The target was the phage XkdN-like tail assembly chaperone (TAC) from Desulfuromonas thiophila, or possibly one domain of it. Its binding site was mostly helical, with a few strand and loop residues, and mixed nonpolar side chains with charged ones.

Target sequence: MKLQKMTQAWFDLPGDPDGAAFEIKHLRAGEIAKITEATSKRRFEFRKGESGELEPIPIFETDGAGERERVIAEAVAGWKNILDADGAPLECTAENRLRLCRELSEADFAALVLFVQDCRRKLAAEIKKQDEAREKN

The binder was an antibody Fv. Its residues are marked HC (heavy chain) or LC (light chain) and numbered sequentially along each chain; unmarked residues belong to the target.

Starting design: VH: EVQLVQSGAEVKKPGSSVKVSCKASGYTFTYNYINWVRQAPGQGLEWMGEILALYGWAFYAQKFQGRVTITADKSTSTAYMELSSLRSEDTAVYYCARDNMKSWLLVGFDYWGQGTTVTVSS VL: DIQMTQSPSSLSASVGDRVTITCRISENIINGLAWYQQKPGKAPKLLIYAASNLEDGVPSRFSGSGSGTDFTLTISSLQPEDFATYYCQHIFLESYTFGQGTKLEIK

A model of the two together, with the target as the first chain:
């Protein structure tokens, strides 16, 4: 039995003029479950059914922006060349990971979300490849 | 309005390749995934792979790894799926579909192309 | 590998019936599940995303429930236009999987 070696990796943000890069770590299913639970709630809407009686219709609401912020905050372990509004380097702290999500332009935040998602997919594929190699040994 | 328009039906011989196009309109192509799904006659849906046009990164189902290539052309807002080494069991309707970005941890394909029938016969 | 079981594979029902279709997944996917309706000769149509969220324009008689490994699609009062094939779908980061489908036929 061997421990999983790859749990995070560095990825360059394509086309960024400052050369930004992020260290992305693998989130396990339990970590993802906690994020989804924390950013989701169930509520009911009442609508008339075929008989005219009000029926409760369950609605599962996800705070999509909150979910994306939490995933980025948990998946990002480090960064390079992220600057504040005055052009000074921003440290990769828990507070500043949330600040990044909230203080980027709408377009830059959307691009960051997609970038982090693709990095996580690449990392998960590499981990699966490592697990398959260990099973053959 | 969001539309995905696919290229026309194709008849192919075994061992050849097919390339299906999917032209997107009505939304920002670069910020959404395009997925490819096929359906053989009388069968269920089978996911083949996806691409994010912004970065050109493609991901493939293991079953199709090595036979399928998915690309995107940002300038024409068009995705392509090419399947090589065709066999009779590749006869199917091929769909492109847009990923629903309401929650990126959760999946839904909210808009689909009309489908492209590919027939592989000797 | 994720195992996915959709049941039943076919179902006969009458207009006005309550119909339940289930999808069971071998790993906890939280609420990463969508439901689709497909009519013959047509592309699938998204009904439910994130396990329970109704897609815009979908009638309220459709609902989704469940989390983790067990998910259901419910049609509270079946209408003539609801006779179709239904698919569940889940995603784990590097792959997407559809259930094998449930054909809903008029009795």
């Amino acid at each position: 039995m061997k421990l999983q070696k790859m749990t995070q990796a560095w990825f360059d943000l394509p086309g960024d003029p400052d050369g930004a890069a992020f260290e992305i770590k693998h989130l396990r299913a339990g970590e993802i479950a906690k994020i989804t639970e924390a950013t989701s709630k169930r509520r009911f809407e009442f609508r008339k059914g075929e008989s005219g009686e009000l029926e409760p219709i369950p609605i599962f609401e996800t705070d999509g922006a909150g979910e994306r912020e939490r995933v980025i905050a948990e998946a990002v372990a480090g960064w390079k060349n992220i600057l504040d509004a005055d052009g000074a380097p921003l440290e990769c702290t828990a507070e500043n990971r949330l600040r990044l999500c909230r203080e980027l332009s709408e377009a830059d935040f959307a691009a960051l979300v997609l970038f982090v998602q693709d990095c996580r997919r690449k990392l998960a594929a590499e981990i699966k490849k490592q697990d398959e190699a260990r099973e053959k040994n | 309005e969001v539309q995905l328009v696919q290229s026309g039906a194709e008849v192919k011989k075994p061992g050849s390749s097919v390339k299906v196009s999917c032209k997107a309109s009505g939304y920002t192509f670069t910020y959404n995934y395009i997925n490819w799904v096929r359906q053989a006659p009388g069968q269920g849906l089978e996911w083949m792979g996806e691409i994010l046009a912004l970065y050109g990164w493609a991901f493939y189902a293991q079953k199709f790894q090595g036979r399928v290539t998915i690309t995107a052309d940002k300038s024409t807002s068009t995705a392509y799926m090419e399947l090589s080494s065709l066999r009779s069991e590749d006869t199917a309707v091929y769909y492109c579909a847009r990923d629903n970005m309401k929650s990126w941890l959760l999946v839904g394909f909210d808009y689909w192309g009309q489908g492209t029938t590919v027939t592989v016969s000797s | 590998d994720i195992q996915m079981t959709q049941s039943p594979s076919s179902l006969s029902a009458s207009v006005g019936d309550r119909v339940t279709i289930t999808c069971r997944i071998s790993e906890n996917i939280i609420n990463g599940l969508a439901w689709y309706q497909q009519k013959p000769g047509k592309a699938p149509k998204l009904l439910i995303y994130a396990a329970s969220n109704l897609e815009d324009g979908v009638p309220s008689r459709f609902s989704g429930s469940g989390s983790g490994t067990d998910f259901t699609l419910t049609i509270s009062s079946l209408q003539p236009e609801d006779f179709a094939t239904y698919y569940c779908q889940h995603i784990f980061l590097e792959s997407y999987t559809f259930g094998q489908g449930t054909k809903l036929e008029i009795k």

All structures and binding effects described here came from computation, not experiment. Each trial was made from, and compared with, the best design so far, called the reference.

## Trial 1

HC W104T, in CDR-H3, gave a predicted loss. It replaced a large aromatic side chain with a small polar one, but neither the starting design nor the mutant could be placed reliably on the target, so no contact explained the result.

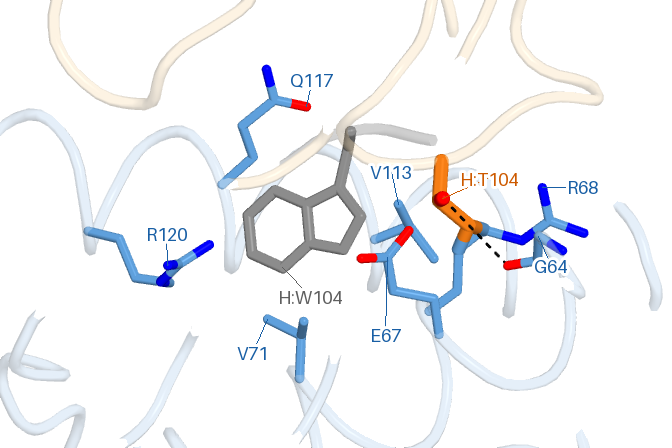
HC W104T near target E67, V71, V113 and Q117, with the old side chain gray, the new one orange and target residues blue. Each close-up shows one of several predicted models, with close polar atoms joined by dashes; the discussion ignores those that don't recur across predictions.

## Trial 2

HC Y55R in CDR-H2 and LC E94F in CDR-L3 made a poorer predicted binder. Both shifted the net charge in the positive direction, and the binding geometry remained uncertain.

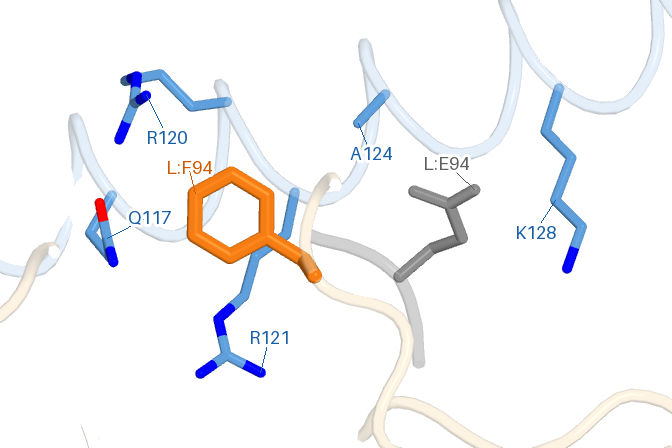
LC E94F with target Q117, R120, R121 and K128.

## Trial 3

HC W57Q in CDR-H2 with HC K102D in CDR-H3 was inferior by the score. Without a dependable pose, neither the lost ring nor the reversed charge could be tied to the outcome.

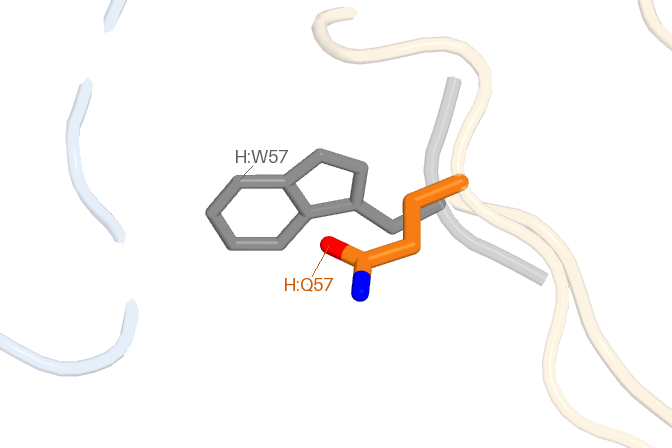
HC W57Q, with the old binder laid onto the new pose and no target residue close enough to draw.

## Trial 4

HC Y33W in CDR-H1 and HC L106S in CDR-H3 were predicted to destabilize the complex. One enlarged an aromatic ring system and the other removed nonpolar surface, but the contacts were again unresolved.

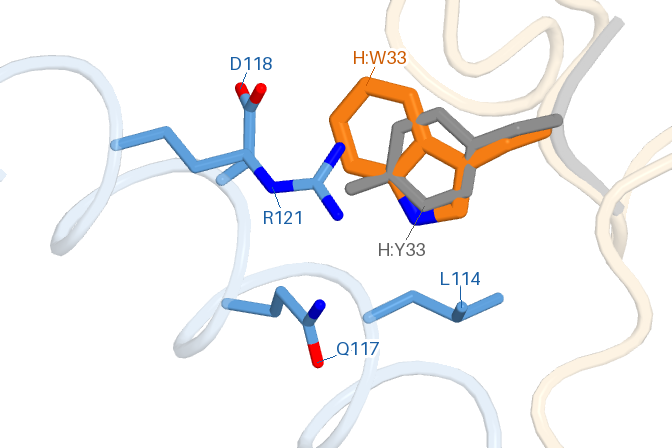
HC Y33W with target L114, Q117, D118 and R121.

## Trial 5

HC E50Y and HC L52K in CDR-H2, together with LC N53I in CDR-L2, brought a predicted loss. No trustworthy pose emerged to explain it, and the starting design remained the reference.

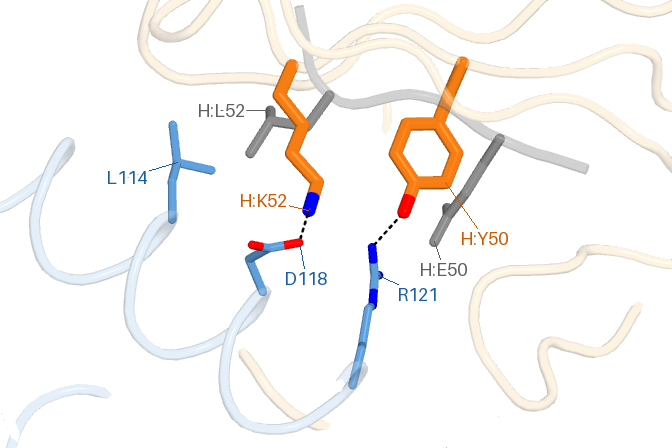
HC L52K and HC E50Y with target L114, D118 and R121.

## Trial 6

HC W57T alone gave a predicted gain and was carried forward. The Fv now had a well-defined pose, in which the threonine lay against K122. The bulky indole may have hindered the approach of CDR-H2, although its earlier contacts were unknown.

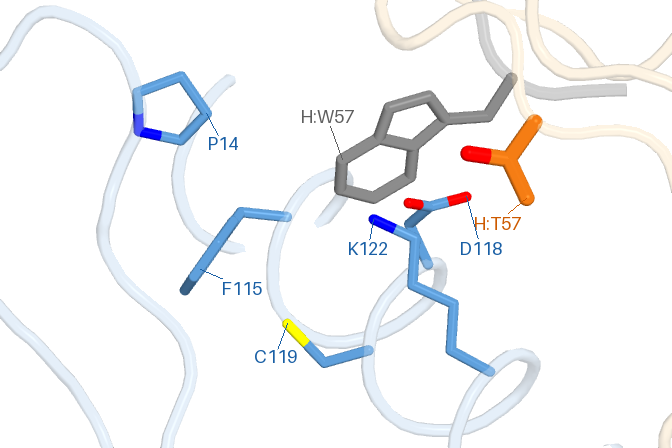
HC W57T with target P14, F115, D118 and K122.

## Trial 7

HC Y55D with HC D99S in CDR-H3 made a poorer predicted binder. In the reference, HC Y55 rested against P14, F115 and D118, while HC D99 formed a salt bridge with R121. The mutant had no reliable pose. Putting a carboxylate beside nonpolar residues and another acid was plausibly costly, but that could not be separated from removing the bridge.

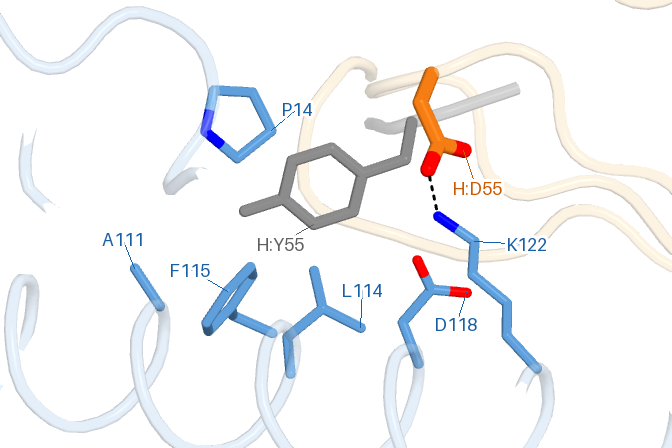
HC Y55D with target P14, L114, F115 and D118.

## Trial 8

HC L105M in CDR-H3 and LC S52K in CDR-L2 left predicted binding about the same and were not kept. HC L105 had touched I32, I35, E67 and V71, whereas methionine reached only A29 and I32. LC 52 met F60 as either serine or lysine. A new hydrogen bond from HC T57 to D118 may have offset the reduced packing.

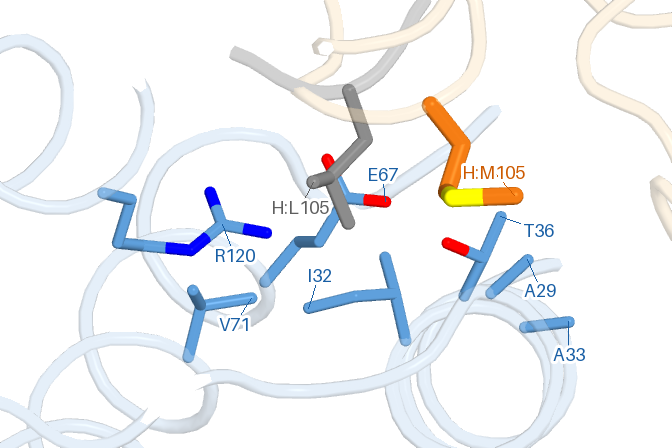
HC L105M with target A29, I32, E67 and V71.

## Trial 9

HC Y33L with LC Y96W in CDR-L3 was predicted to destabilize the complex. Both tyrosines had hydrogen-bonded to R121, and HC Y33 had also packed against it. The mutant lacked both hydroxyls and its pose became uncertain, perhaps because its hold on this arginine was disturbed.

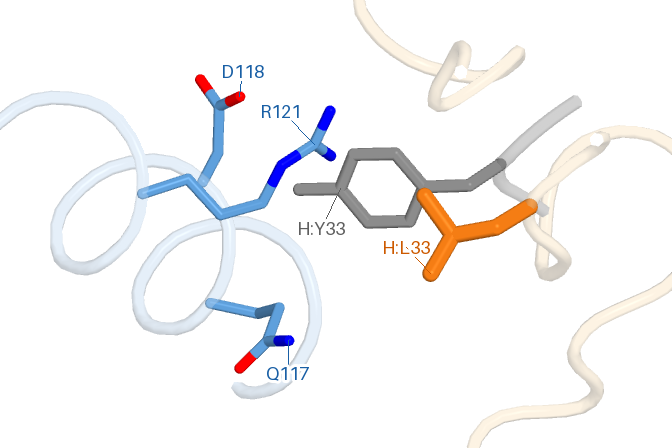
HC Y33L with target Q117, D118 and R121.

## Trial 10

HC L105F with LC Y96F was about level with the reference by the score and was not retained. HC F105 kept the leucine's partners, I32, I35, E67 and V71. LC F96, lacking a hydroxyl, only grazed R121, and HC Y33 also lost its hydrogen bond there, while LC D1 came near the similarly charged E132. Either the tyrosine hydrogen bonds were dispensable, or the larger ring at HC 105 compensated.

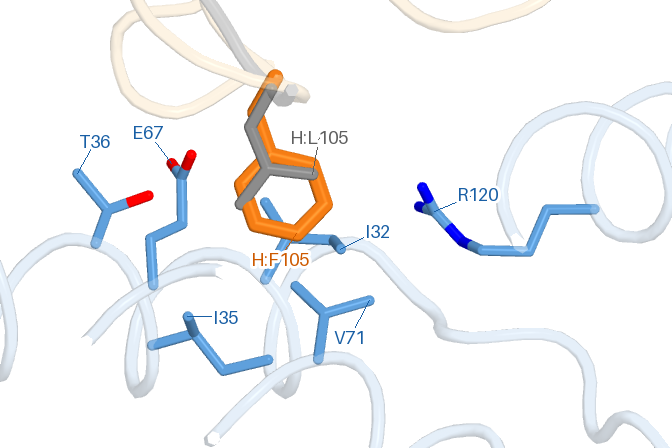
HC L105F with target I32, I35, E67 and V71.

## Trial 11

HC W104F and LC L93E, in CDR-L3, made a better predicted binder, which became the reference. Phenylalanine preserved the backbone hydrogen bond to E67 and the packing against V71, I72, V113, V116 and Q117, and added R68. A single ring thus seemed sufficient for this largely nonpolar surface. LC 93 made only glancing contacts before and after, and LC F92 lost touch with A29. Neither mutation could be credited alone.

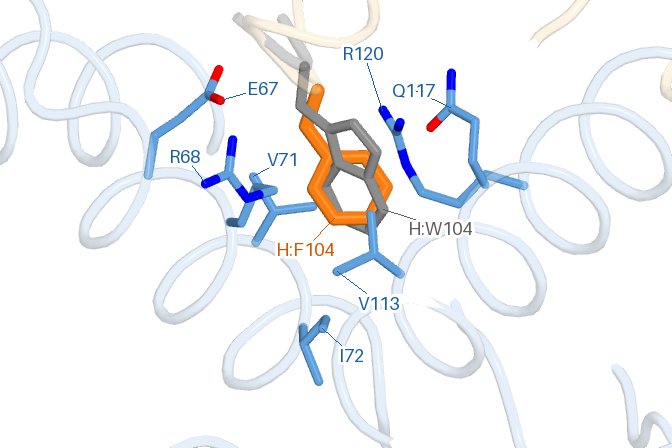
HC W104F with target E67, R68, V71, I72 and V113.

## Trial 12

HC Y33I with HC T57F was superior by the score, and both were kept. Isoleucine exchanged the tyrosine's contacts with Q117 and R121 for packing against L114, while phenylalanine reached P14 as well as D118. Nearby, HC Y31 moved from L114 to A107, HC L52 met D118 and HC L54 met A111. Broader nonpolar contact may have outweighed the loss of the salt bridge between HC D99 and R121. The result also showed that HC 57 could accommodate an aromatic ring.

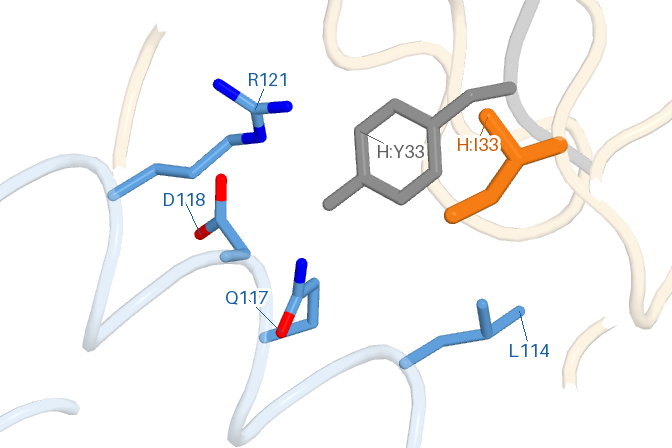
HC Y33I with target L114, Q117, D118 and R121.

## Trial 13

HC I33R, HC L105F and LC E94D were together predicted to stabilize the complex and entered the reference. Where isoleucine had simply touched L114, arginine hydrogen-bonded to its backbone and to Q117, despite lying near the positive R121. HC L105 had by then contacted only I32; phenylalanine added E67, V71 and R120. LC 94 traded a backbone hydrogen bond to R121 for a salt bridge with K128.

HC F104 also gained a backbone hydrogen bond to Q117, while HC Y31 and HC L52 lost some packing. The new polar bonds and fuller CDR-H3 packing may both have helped.

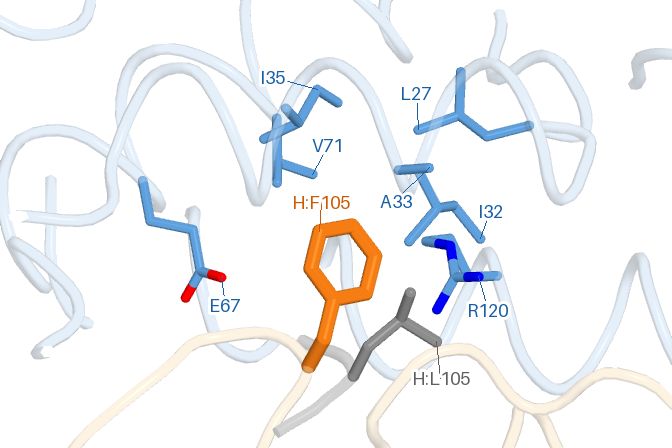
HC L105F with target I32, E67, V71 and R120.

## Trial 14

HC F57T with HC V107R in CDR-H3 yielded a predicted gain and was adopted. The restored threonine gave up P14 but hydrogen-bonded to D118. HC V107 had made no lasting contact, and the arginine sat near R121, a like-charge pairing that did not explain the gain. Changes elsewhere may have mattered: LC E93 formed a salt bridge with R120 and HC Y31 settled against A110 and A111, although HC F105 lost R120 and LC I30 lost A29.

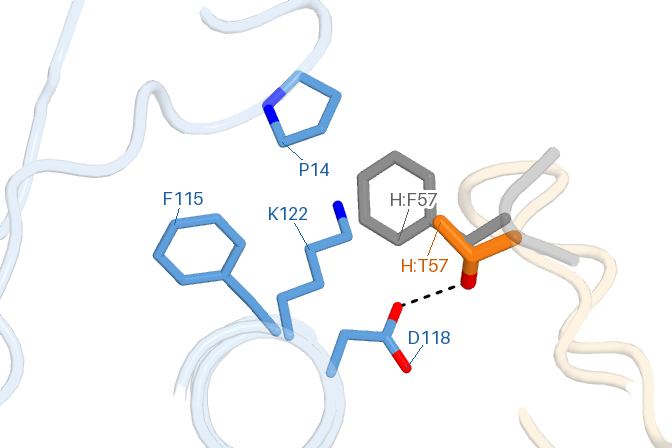
HC F57T with target P14, F115, D118 and K122.

## The resulting interface

Trial 14 produced the best design overall, a far better predicted binder than the start. It carried HC Y33R, HC W57T, HC W104F, HC L105F, HC V107R, LC L93E and LC E94D.

Final design: VH: EVQLVQSGAEVKKPGSSVKVSCKASGYTFTYNRINWVRQAPGQGLEWMGEILALYGTAFYAQKFQGRVTITADKSTSTAYMELSSLRSEDTAVYYCARDNMKSFFLRGFDYWGQGTTVTVSS VL: DIQMTQSPSSLSASVGDRVTITCRISENIINGLAWYQQKPGKAPKLLIYAASNLEDGVPSRFSGSGSGTDFTLTISSLQPEDFATYYCQHIFEDSYTFGQGTKLEIK

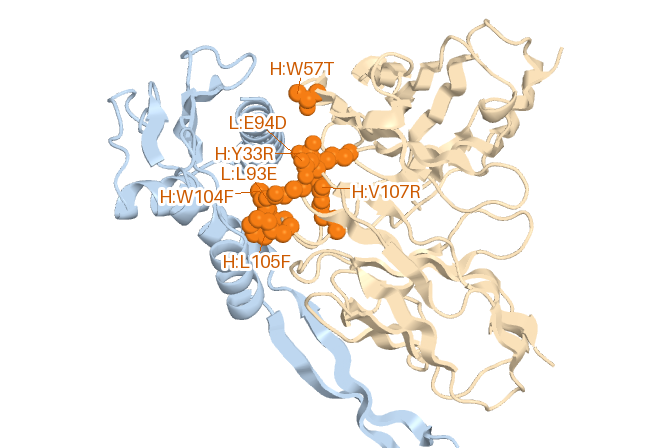
The final complex, with the target pale blue, the binder pale orange and side chains that differ from the start as orange spheres.

The predictions favored a nonpolar core in CDR-H3, with phenylalanine at HC 104 against V71, V113 and V116, and at HC 105 against I32, I35 and V71. A second patch around P14, A111, L114 and F115 was covered by the aromatic and aliphatic side chains of HC Y31, HC L52, HC L54 and HC Y55.

Beside these patches, they favored polar partners: arginine at HC 33 for Q117 and D118, threonine at HC 57 for D118, and acids at HC 50 and LC 93 for R121 and R120, respectively.

The clearest choices to avoid, each isolated by a single mutation, were threonine at HC 104 and tryptophan at HC 57. Charged residues at HC 55 also appeared only in poorer predicted binders, but like most of these preferences, that one rested on mutations made in combination.